# Nanobody mutations against a DUF6970 protein

The target is a DUF6970 domain-containing protein from Flavobacteriaceae.

Target sequence: MKTFLMFFSVIFLTSCPANTAFIESDCNVEVPIEDLAWLKEIKTSFEQSTSVSKKKIIQYDYKNETVFLINSCDDCSDNLVTVYNCDKEVICEFGGIAGLNTCSDFEKEAINEKILWEN

Starting nanobody (VHH) binder, numbered sequentially along the chain: QVQLQESGGGLVQPGGSLRLSCAASGFTFSKSTMSWVRQAPGEGREWVSVIMAPRGTTYYVDSVKGRFTIARDNVKNTLYLLMDSLKSDDTAVYYCAKHEHDPGVPAGLYWGQGTQVTVSS

Co-folded model of the target and the binder:
Amino acid sequence: MKTFLMFFSVIFLTSCPANTAFIESDCNVEVPIEDLAWLKEIKTSFEQSTSVSKKKIIQYDYKNETVFLINSCDDCSDNLVTVYNCDKEVICEFGGIAGLNTCSDFEKEAINEKILWEN
Amino acid sequence: QVQLQESGGGLVQPGGSLRLSCAASGFTFSKSTMSWVRQAPGEGREWVSVIMAPRGTTYYVDSVKGRFTIARDNVKNTLYLLMDSLKSDDTAVYYCAKHEHDPGVPAGLYWGQGTQVTVSS
Repeated sequence: MKTFLMFFSVIFLTSCPANTAFIESDCNVEVPIEDLAWLKEIKTSFEQSTSVSKKKIIQYDYKNETVFLINSCDDCSDNLVTVYNCDKEVICEFGGIAGLNTCSDFEKEAINEKILWEN
Repeated sequence: QVQLQESGGGLVQPGGSLRLSCAASGFTFSKSTMSWVRQAPGEGREWVSVIMAPRGTTYYVDSVKGRFTIARDNVKNTLYLLMDSLKSDDTAVYYCAKHEHDPGVPAGLYWGQGTQVTVSS
């Protein structure tokens, strides 16, 4: 009789955790560049471009959230670089012809750089 | 299509104040990041201030911090720049700009026609 109780307890120890750390990482998806529809749309637009300009899509962790840096022309002086969160909300931007910079702490505080796509 | 019409510029003495307005149409104003950019005579364009959407976070170039205030009215679809303690170095054409984030369009700024601000005694 005591042996059956031990097996029952072991089954509870193998319960699937919510994997909240994994799910909350990467916008709670497996492959953000494929699984976030808005991000995949940007990648597809870059892939279909006839421009020879250097383009990049880069993931970071920034201020305890996953963010995406979108650069449509890394070799253009007039290109505006935009940083989005998981919901396609603009966090900050820099560049363009007016020299905009609302990303002053990004270089210091953004970590875990992951290049998702570049040409 | 995107339309931006600036107004409220003029001639003002040093230490004076102006309020610039930008009437916006042709896009969802409340969801758009907006900015003020200026161009002084013989110089390149310089960003002045940004108001982010939808959070409403504001940014200013160092030369105007504490003197200028960016604001938006999402009911009237109007962007404002409140300029206090004006200096001769603030003399420029001021442009309203809408930030473009549509993935089918190159990232950048749509510009208005501009309004002249002249700070002179």

All structures and binding changes here are computed predictions, and none has been confirmed by measurement.

1. The binder receives R55F, Y59M and L109G. Its Tyr59 rests against target Thr102, while Arg55 and Leu109 only graze target Glu89 and Leu80, respectively. Is the variant predicted to bind less well than its parent, the starting design? Yes, far less well, so the parent stays. No reliable binding pose emerges, and the loss cannot be traced to any one mutation.

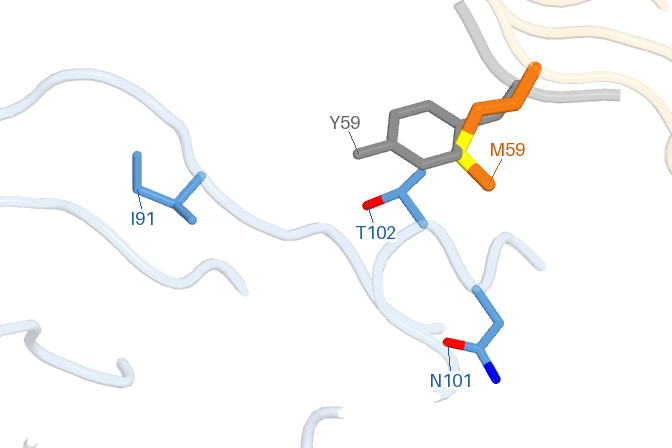
Y59M, with the old side chain in gray, the new one in orange, and target Ile91, Asn101 and Thr102 in blue. These views use one predicted model apiece and draw its polar contacts as dashes; the text goes by what most predictions agree on, which may be fewer bonds.

2. H101F changes a histidine in the binder's CDR3 loop that lies against target Val90 and Glu93 and hydrogen-bonds to the latter. Does the modelled binder attach better than before? No, it attaches less well, and the mutation is dropped. Phe101 merely brushes target Tyr84, although binder Met52 gains contact with Glu93. Phenylalanine's ring cannot donate a hydrogen bond to a carboxylate, which probably explains the loss.

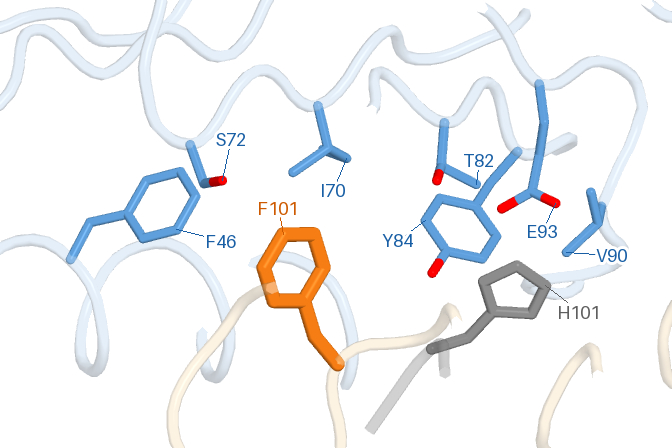
H101F among target Phe46, Ile70, Ser72, Thr82, Tyr84, Val90 and Glu93.

3. T33I replaces a CDR1 threonine that hardly reaches target Glu93. Does it favor or disfavor predicted binding? It favors binding, and this variant becomes the parent. Ile33 settles against target Val90, and binder His101 gains contact with target Thr82. A larger, nonpolar side chain plausibly covers the valine better than threonine does.

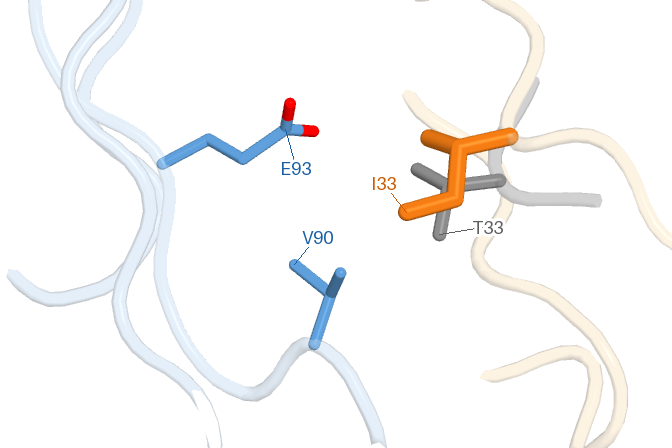
T33I beside target Val90 and Glu93.

4. E100N removes the charge from a CDR3 glutamate that has no lasting contact with the target. What is the computed verdict? Neutral: binding is essentially unchanged, and the parent stays. Asn100 finds no steady partner either, which may be why the swap matters little. Elsewhere, binder Trp47 gains contact with target Ala98, while binder Val50 and Pro103 lose contact with target Thr102 and Ile42, respectively.

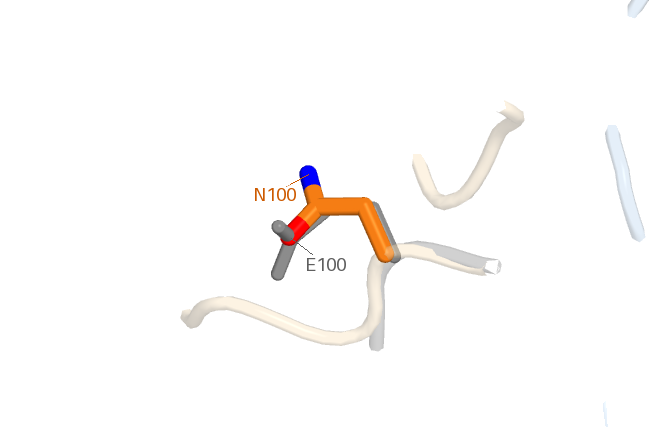
E100N, with no target residue near enough to be drawn.

5. I33L, Y59L and L109V come together. In the parent, Ile33 meets target Val90, Tyr59 meets target Thr102, and Leu109 skims target Leu80 and Leu100. Would the variant be expected to bind more weakly or more strongly? Much more weakly, and it is discarded. It cannot be placed on the target with confidence. Both this round and round 1 replace binder Tyr59 and Leu109, casting suspicion on those changes without isolating either.

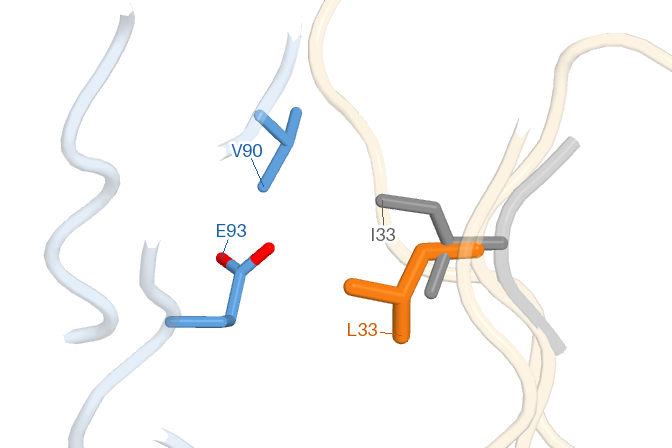
I33L next to target Val90 and Glu93.

6. This round combines I33N, H101V and P103T. Binder Ile33 touches target Val90, His101 touches target Thr82 and hydrogen-bonds to Glu93, and Pro103 leans on target Ile42. Is the variant predicted to bind less well than the parent? Yes, far less well, and the parent is kept. There is no dependable pose to inspect. Valine cannot preserve the hydrogen bond from binder position 101, a possible contributor given round 2.

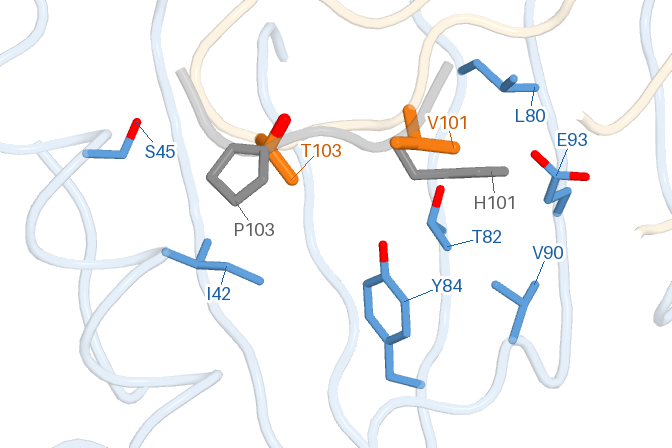
H101V and P103T with target Ile42, Ser45, Thr82, Val90 and Glu93 among the residues drawn.

7. M52H replaces a CDR2 methionine that sits against target Val90. Does the modelled binder attach better afterward? Yes, it attaches better, and His52 joins Ile33 in the new parent. The histidine contacts target Val90 and Ile91 and hydrogen-bonds to the Val90 backbone, while binder Trp47 gains contact with target Asn101. The benefit may come from adding a polar bond while keeping the packing.

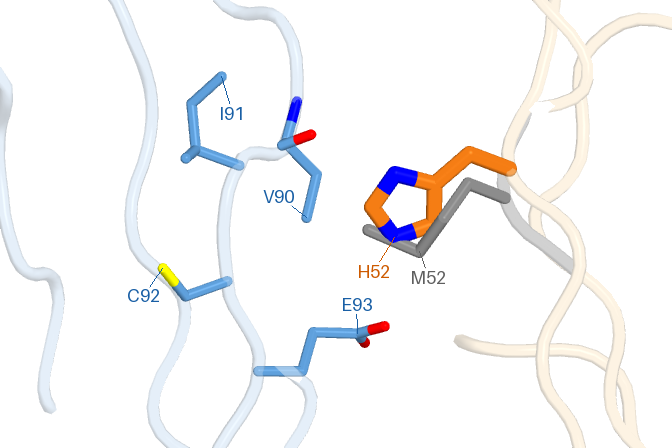
M52H alongside target Val90, Ile91, Cys92 and Glu93.

8. H101Y exchanges the binder histidine that touches target Thr82 and hydrogen-bonds to Glu93. Does it favor or disfavor predicted binding? It does neither, so the parent stays. Tyr101 keeps the bond and lies against target Leu80, Thr82, Val90 and Glu93. Binder His52 also bonds to Glu93, but Pro103 loses its packing against target Ser45. Tyrosine's hydroxyl probably supplies the donor that phenylalanine lacks.

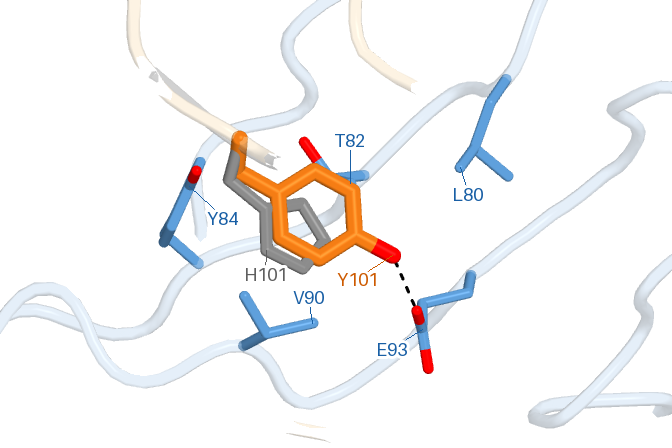
H101Y with target Leu80, Thr82, Tyr84, Val90 and Glu93.

9. P103L alters a CDR3 proline that rests on Ile42 and Ser45 in a target helix and has a backbone hydrogen bond to Ser45. What is the verdict? Neutral, with predicted binding about the same and no change of parent. Leu103 contacts target Glu41, Ile42 and Ser45 but lacks the hydrogen bond, so the wider packing may simply offset that loss.

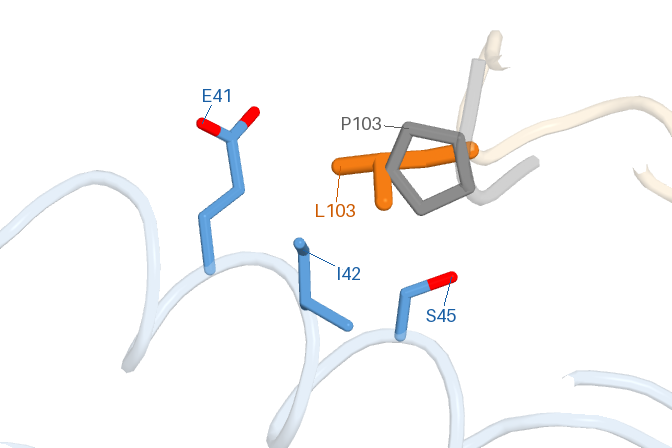
P103L beside target Glu41, Ile42 and Ser45.

10. G56N adds a side chain to a CDR2 glycine with no steady target partner. Would predicted binding be weaker or stronger? Probably neither: it is roughly equal, and the parent stands. Asn56 also makes no lasting contact, which likely explains the tolerance, even though binder Trp47 loses touch with target Asn101.

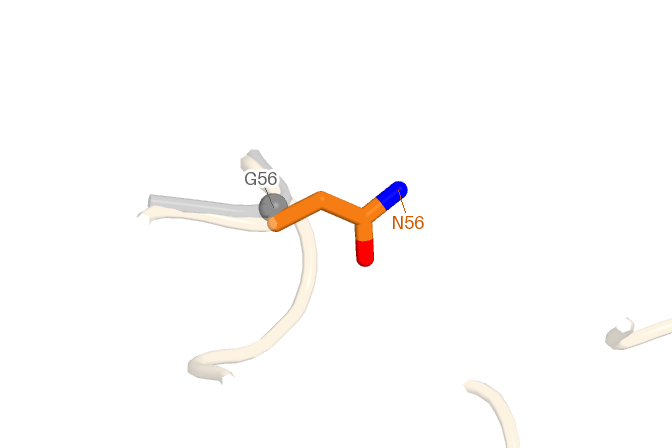
G56N, with no target residue within drawing distance.

11. L109F enlarges a CDR3 leucine that only grazes target Ala98 and Leu100. Is the variant predicted to bind less well than the parent? No, about as well, and it is not adopted. Phe109 reaches target Leu80, Gly96 and Leu100, but binder Trp47 and Val50 lose contact with target Asn101 and Thr102, respectively. The gains and losses may cancel.

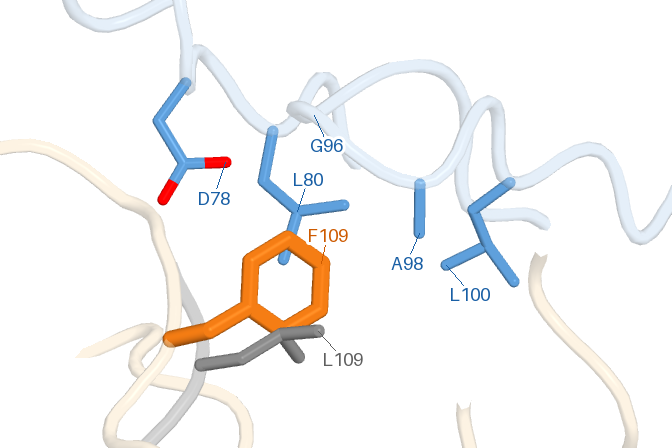
L109F among target Asp78, Leu80, Gly96, Ala98 and Leu100.

12. R55K replaces a CDR2 arginine that, in this parent, forms a salt bridge with target Glu89. Does the modelled binder attach better? No, about as before, so arginine stays. Lysine makes the same salt bridge, suggesting that either positive side chain serves. Binder His101 gains contact with target Val90, while Pro103 loses its packing against target Ser45.

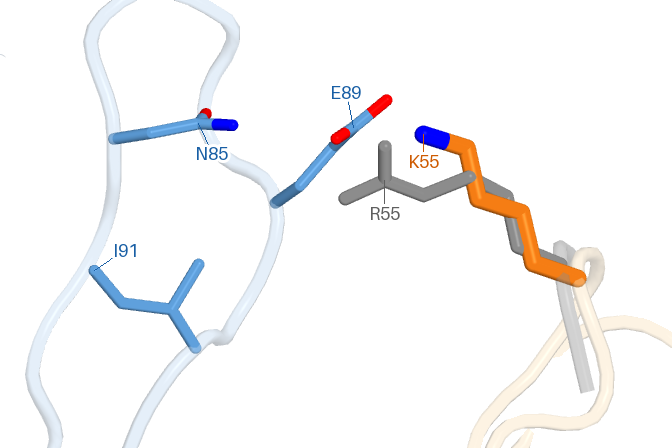
R55K near target Asn85, Glu89 and Ile91.

13. I33P, R55H and G108A are combined. Binder Ile33 rests on target Val90, Arg55 pairs with target Glu89, and Gly108 brushes target Leu80. Does the set favor or disfavor predicted binding? It strongly disfavors binding and is dropped. Pro33 only skims target Val90 and Glu93, His55 trades the salt bridge for a hydrogen bond, and Ala108 still just brushes Leu80. Binder Val50 gains contact with target Leu100, and His52 bonds to Glu93. Reduced charge attraction or proline's backbone constraint could be responsible, but neither is tested alone.

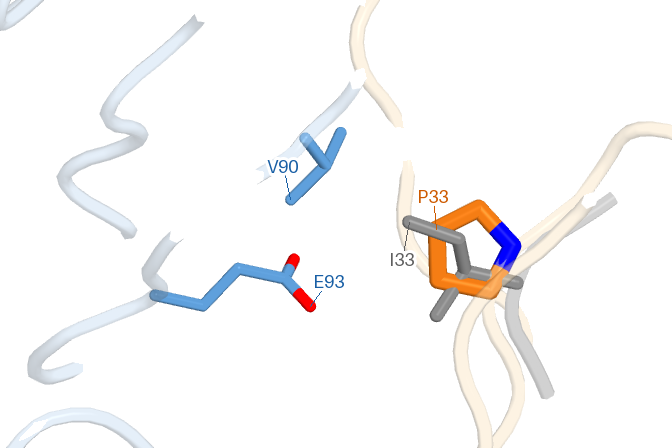
I33P with target Val90 and Glu93.

14. G56N, H101Y and P103L now appear together. Binder Gly56 has no steady partner, His101 touches target Thr82 and bonds to Glu93, and Pro103 contacts target Ile42 and Ser45, with a backbone bond to the serine. What is the computed verdict? Favorable: binding improves, and all three enter the parent. Tyr101 hydrogen-bonds to both Thr82 and Glu93, Leu103 only grazes target Glu41, Ile42 and Lys88, and Asn56 remains unengaged. Binder His52 bonds to Glu93, the Gly104 backbone bonds to target Tyr84, and Val105 meets target Phe46, though Ala107 leaves target Leu80. Each mutation alone is neutral on the same parent, so together they may let CDR3 settle differently.

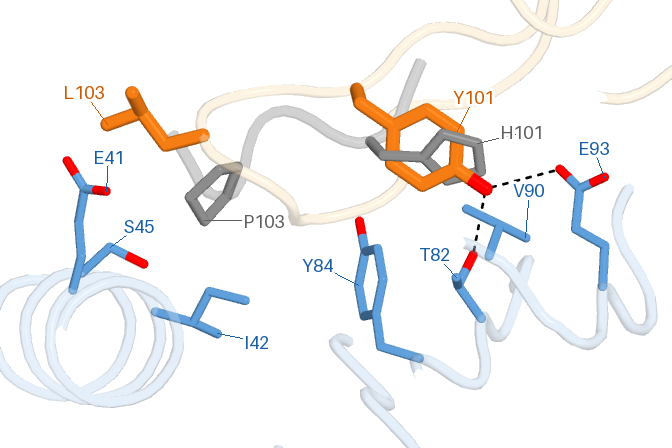
H101Y and P103L with target Glu41, Ile42, Ser45, Thr82, Tyr84, Val90 and Glu93.

15. The mutations are R55Y, Y101V and P106W. Binder Arg55 pairs with target Glu89, Tyr101 hydrogen-bonds to target Thr82 and Glu93, and Pro106 sits on target Leu80 and Thr82. Is the variant predicted to bind less well? Yes, far less well, and the parent stays. No trustworthy pose is found. Removing a charge and a hydrogen-bond donor could hurt, as could tryptophan's bulk, but their effects cannot be separated.

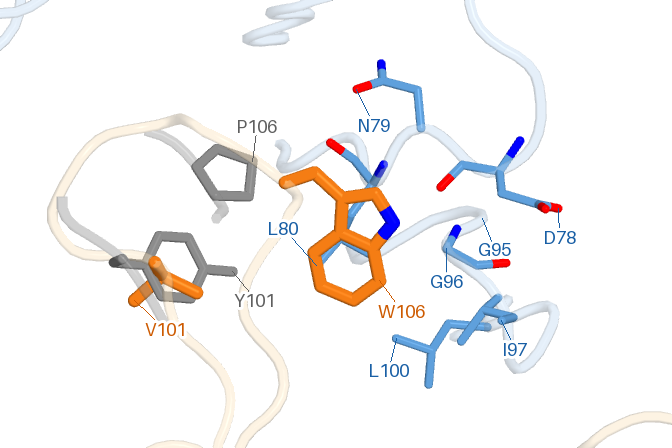
P106W and Y101V laid onto the parent's pose, near target Asp78, Asn79, Leu80, Gly95, Gly96, Ile97 and Leu100.

16. This round makes Y59N, G104D and L109I. Binder Tyr59 touches target Thr102, the Gly104 backbone bonds to target Tyr84, and Leu109 hardly reaches target Ala98. Does the modelled binder attach better than before? No, much less well, and the set is discarded. Its placement is too uncertain for contacts to explain why. Losing the aromatic ring at binder position 59 or glycine's flexibility at 104 might contribute.

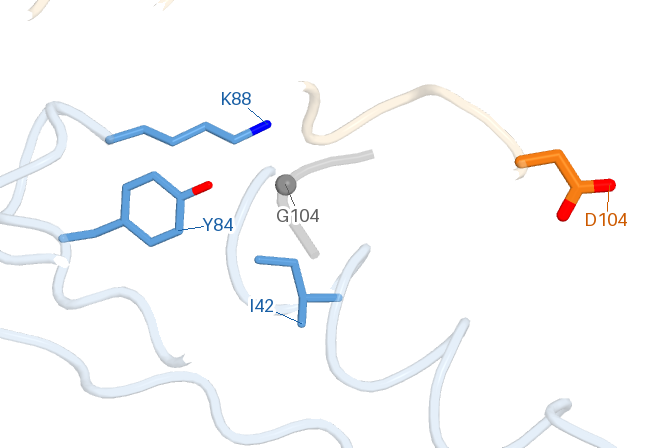
G104D laid onto the parent's pose, near target Ile42, Tyr84 and Lys88.

17. G108Q changes a CDR3 glycine that has no lasting target contact in this parent. Does it favor or disfavor predicted binding? It does neither, and glycine is retained. Gln108 only skims target Leu80, so there seems to be room for a side chain but little for a polar one to gain.

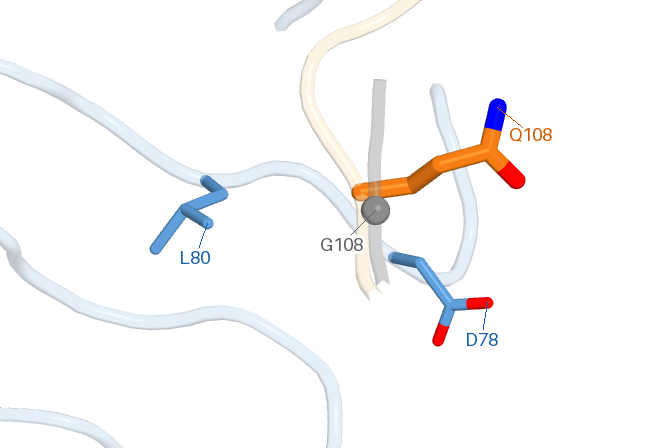
G108Q beside target Asp78 and Leu80.

18. I33N, H52L and L103K come together. Binder Ile33 lies against target Val90 and Glu93, His52 touches Val90 and hydrogen-bonds to its backbone and to Glu93, and Leu103 grazes target Glu41, Ile42 and Lys88. Would predicted binding be weaker or stronger? Stronger, most likely, and all three are kept. Asn33 just brushes Val90, Leu52 rests on it without either hydrogen bond, and Lys103 lies against Glu41. Binder Trp47, Pro54 and Tyr59 gain contact with target Thr102, Glu89 and Cys103, respectively. Meanwhile, Trp47 loses a bond to the target's Gly99 backbone, Val50 leaves Thr102, and Tyr101 loses its bond to target Thr82. Lysine's attraction to glutamate may help, but these mixed changes do not clearly explain the gain.

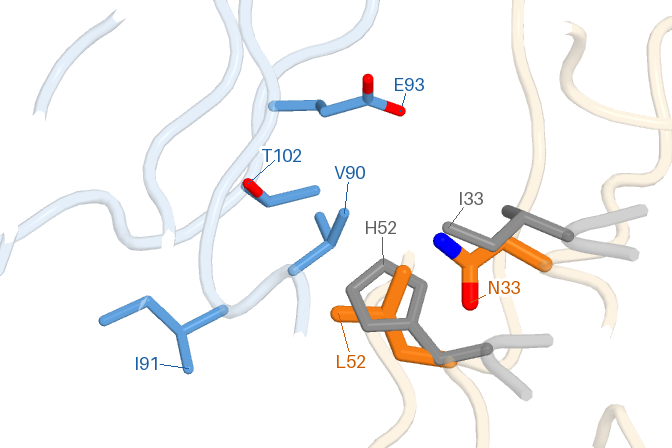
H52L and I33N with target Val90, Ile91, Glu93 and Thr102.

The best design is the round 18 variant, predicted to bind far better than the start and modelled with a confident interface. Relative to the start, it carries T33N, M52L, G56N, H101Y and P103K.

Final sequence: QVQLQESGGGLVQPGGSLRLSCAASGFTFSKSNMSWVRQAPGEGREWVSVILAPRNTTYYVDSVKGRFTIARDNVKNTLYLLMDSLKSDDTAVYYCAKHEYDKGVPAGLYWGQGTQVTVSS

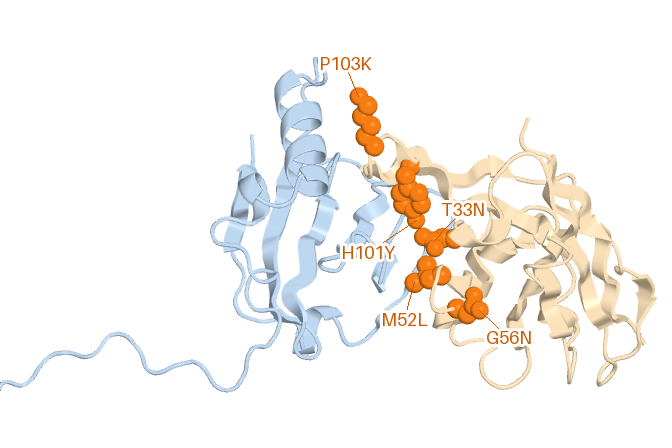
The whole final complex, with the target in pale blue, the binder in pale orange and side chains that differ from the start as orange spheres.

The predictions favor a binder that answers the target's glutamates with donors or positive charges and covers the nonpolar surface beside them. Target Glu93 takes hydrogen bonds from binder His99 and position 101, where histidine or tyrosine suits it better than phenylalanine. Target Glu89 pairs with arginine or lysine at binder position 55, and target Glu41 accommodates Lys103. Target Val90 is covered by binder Ile33 with His52, or by Leu52 with Tyr101, so the preferred side chains at 33 and 52 appear to depend on their neighbors.

Around this center, the binder's nonpolar Val37 and aromatic Trp47 and Tyr59 hold the target loop from Ala98 to Cys103. In CDR3, the Gly104 backbone bonds to target Tyr84, while compact, nonpolar Val105 and Pro106 cover target Phe46, Leu80 and Thr82. Single mutations at binder positions 56, 100, 108 and 109 leave predicted binding about the same, even when they add contacts.

The predictions argue most directly against removing the donor at binder position 101. They also suggest caution about losing the charge at 55, putting proline at 33, or replacing Tyr59, Gly104 or Pro106, although that evidence comes only from combined mutations.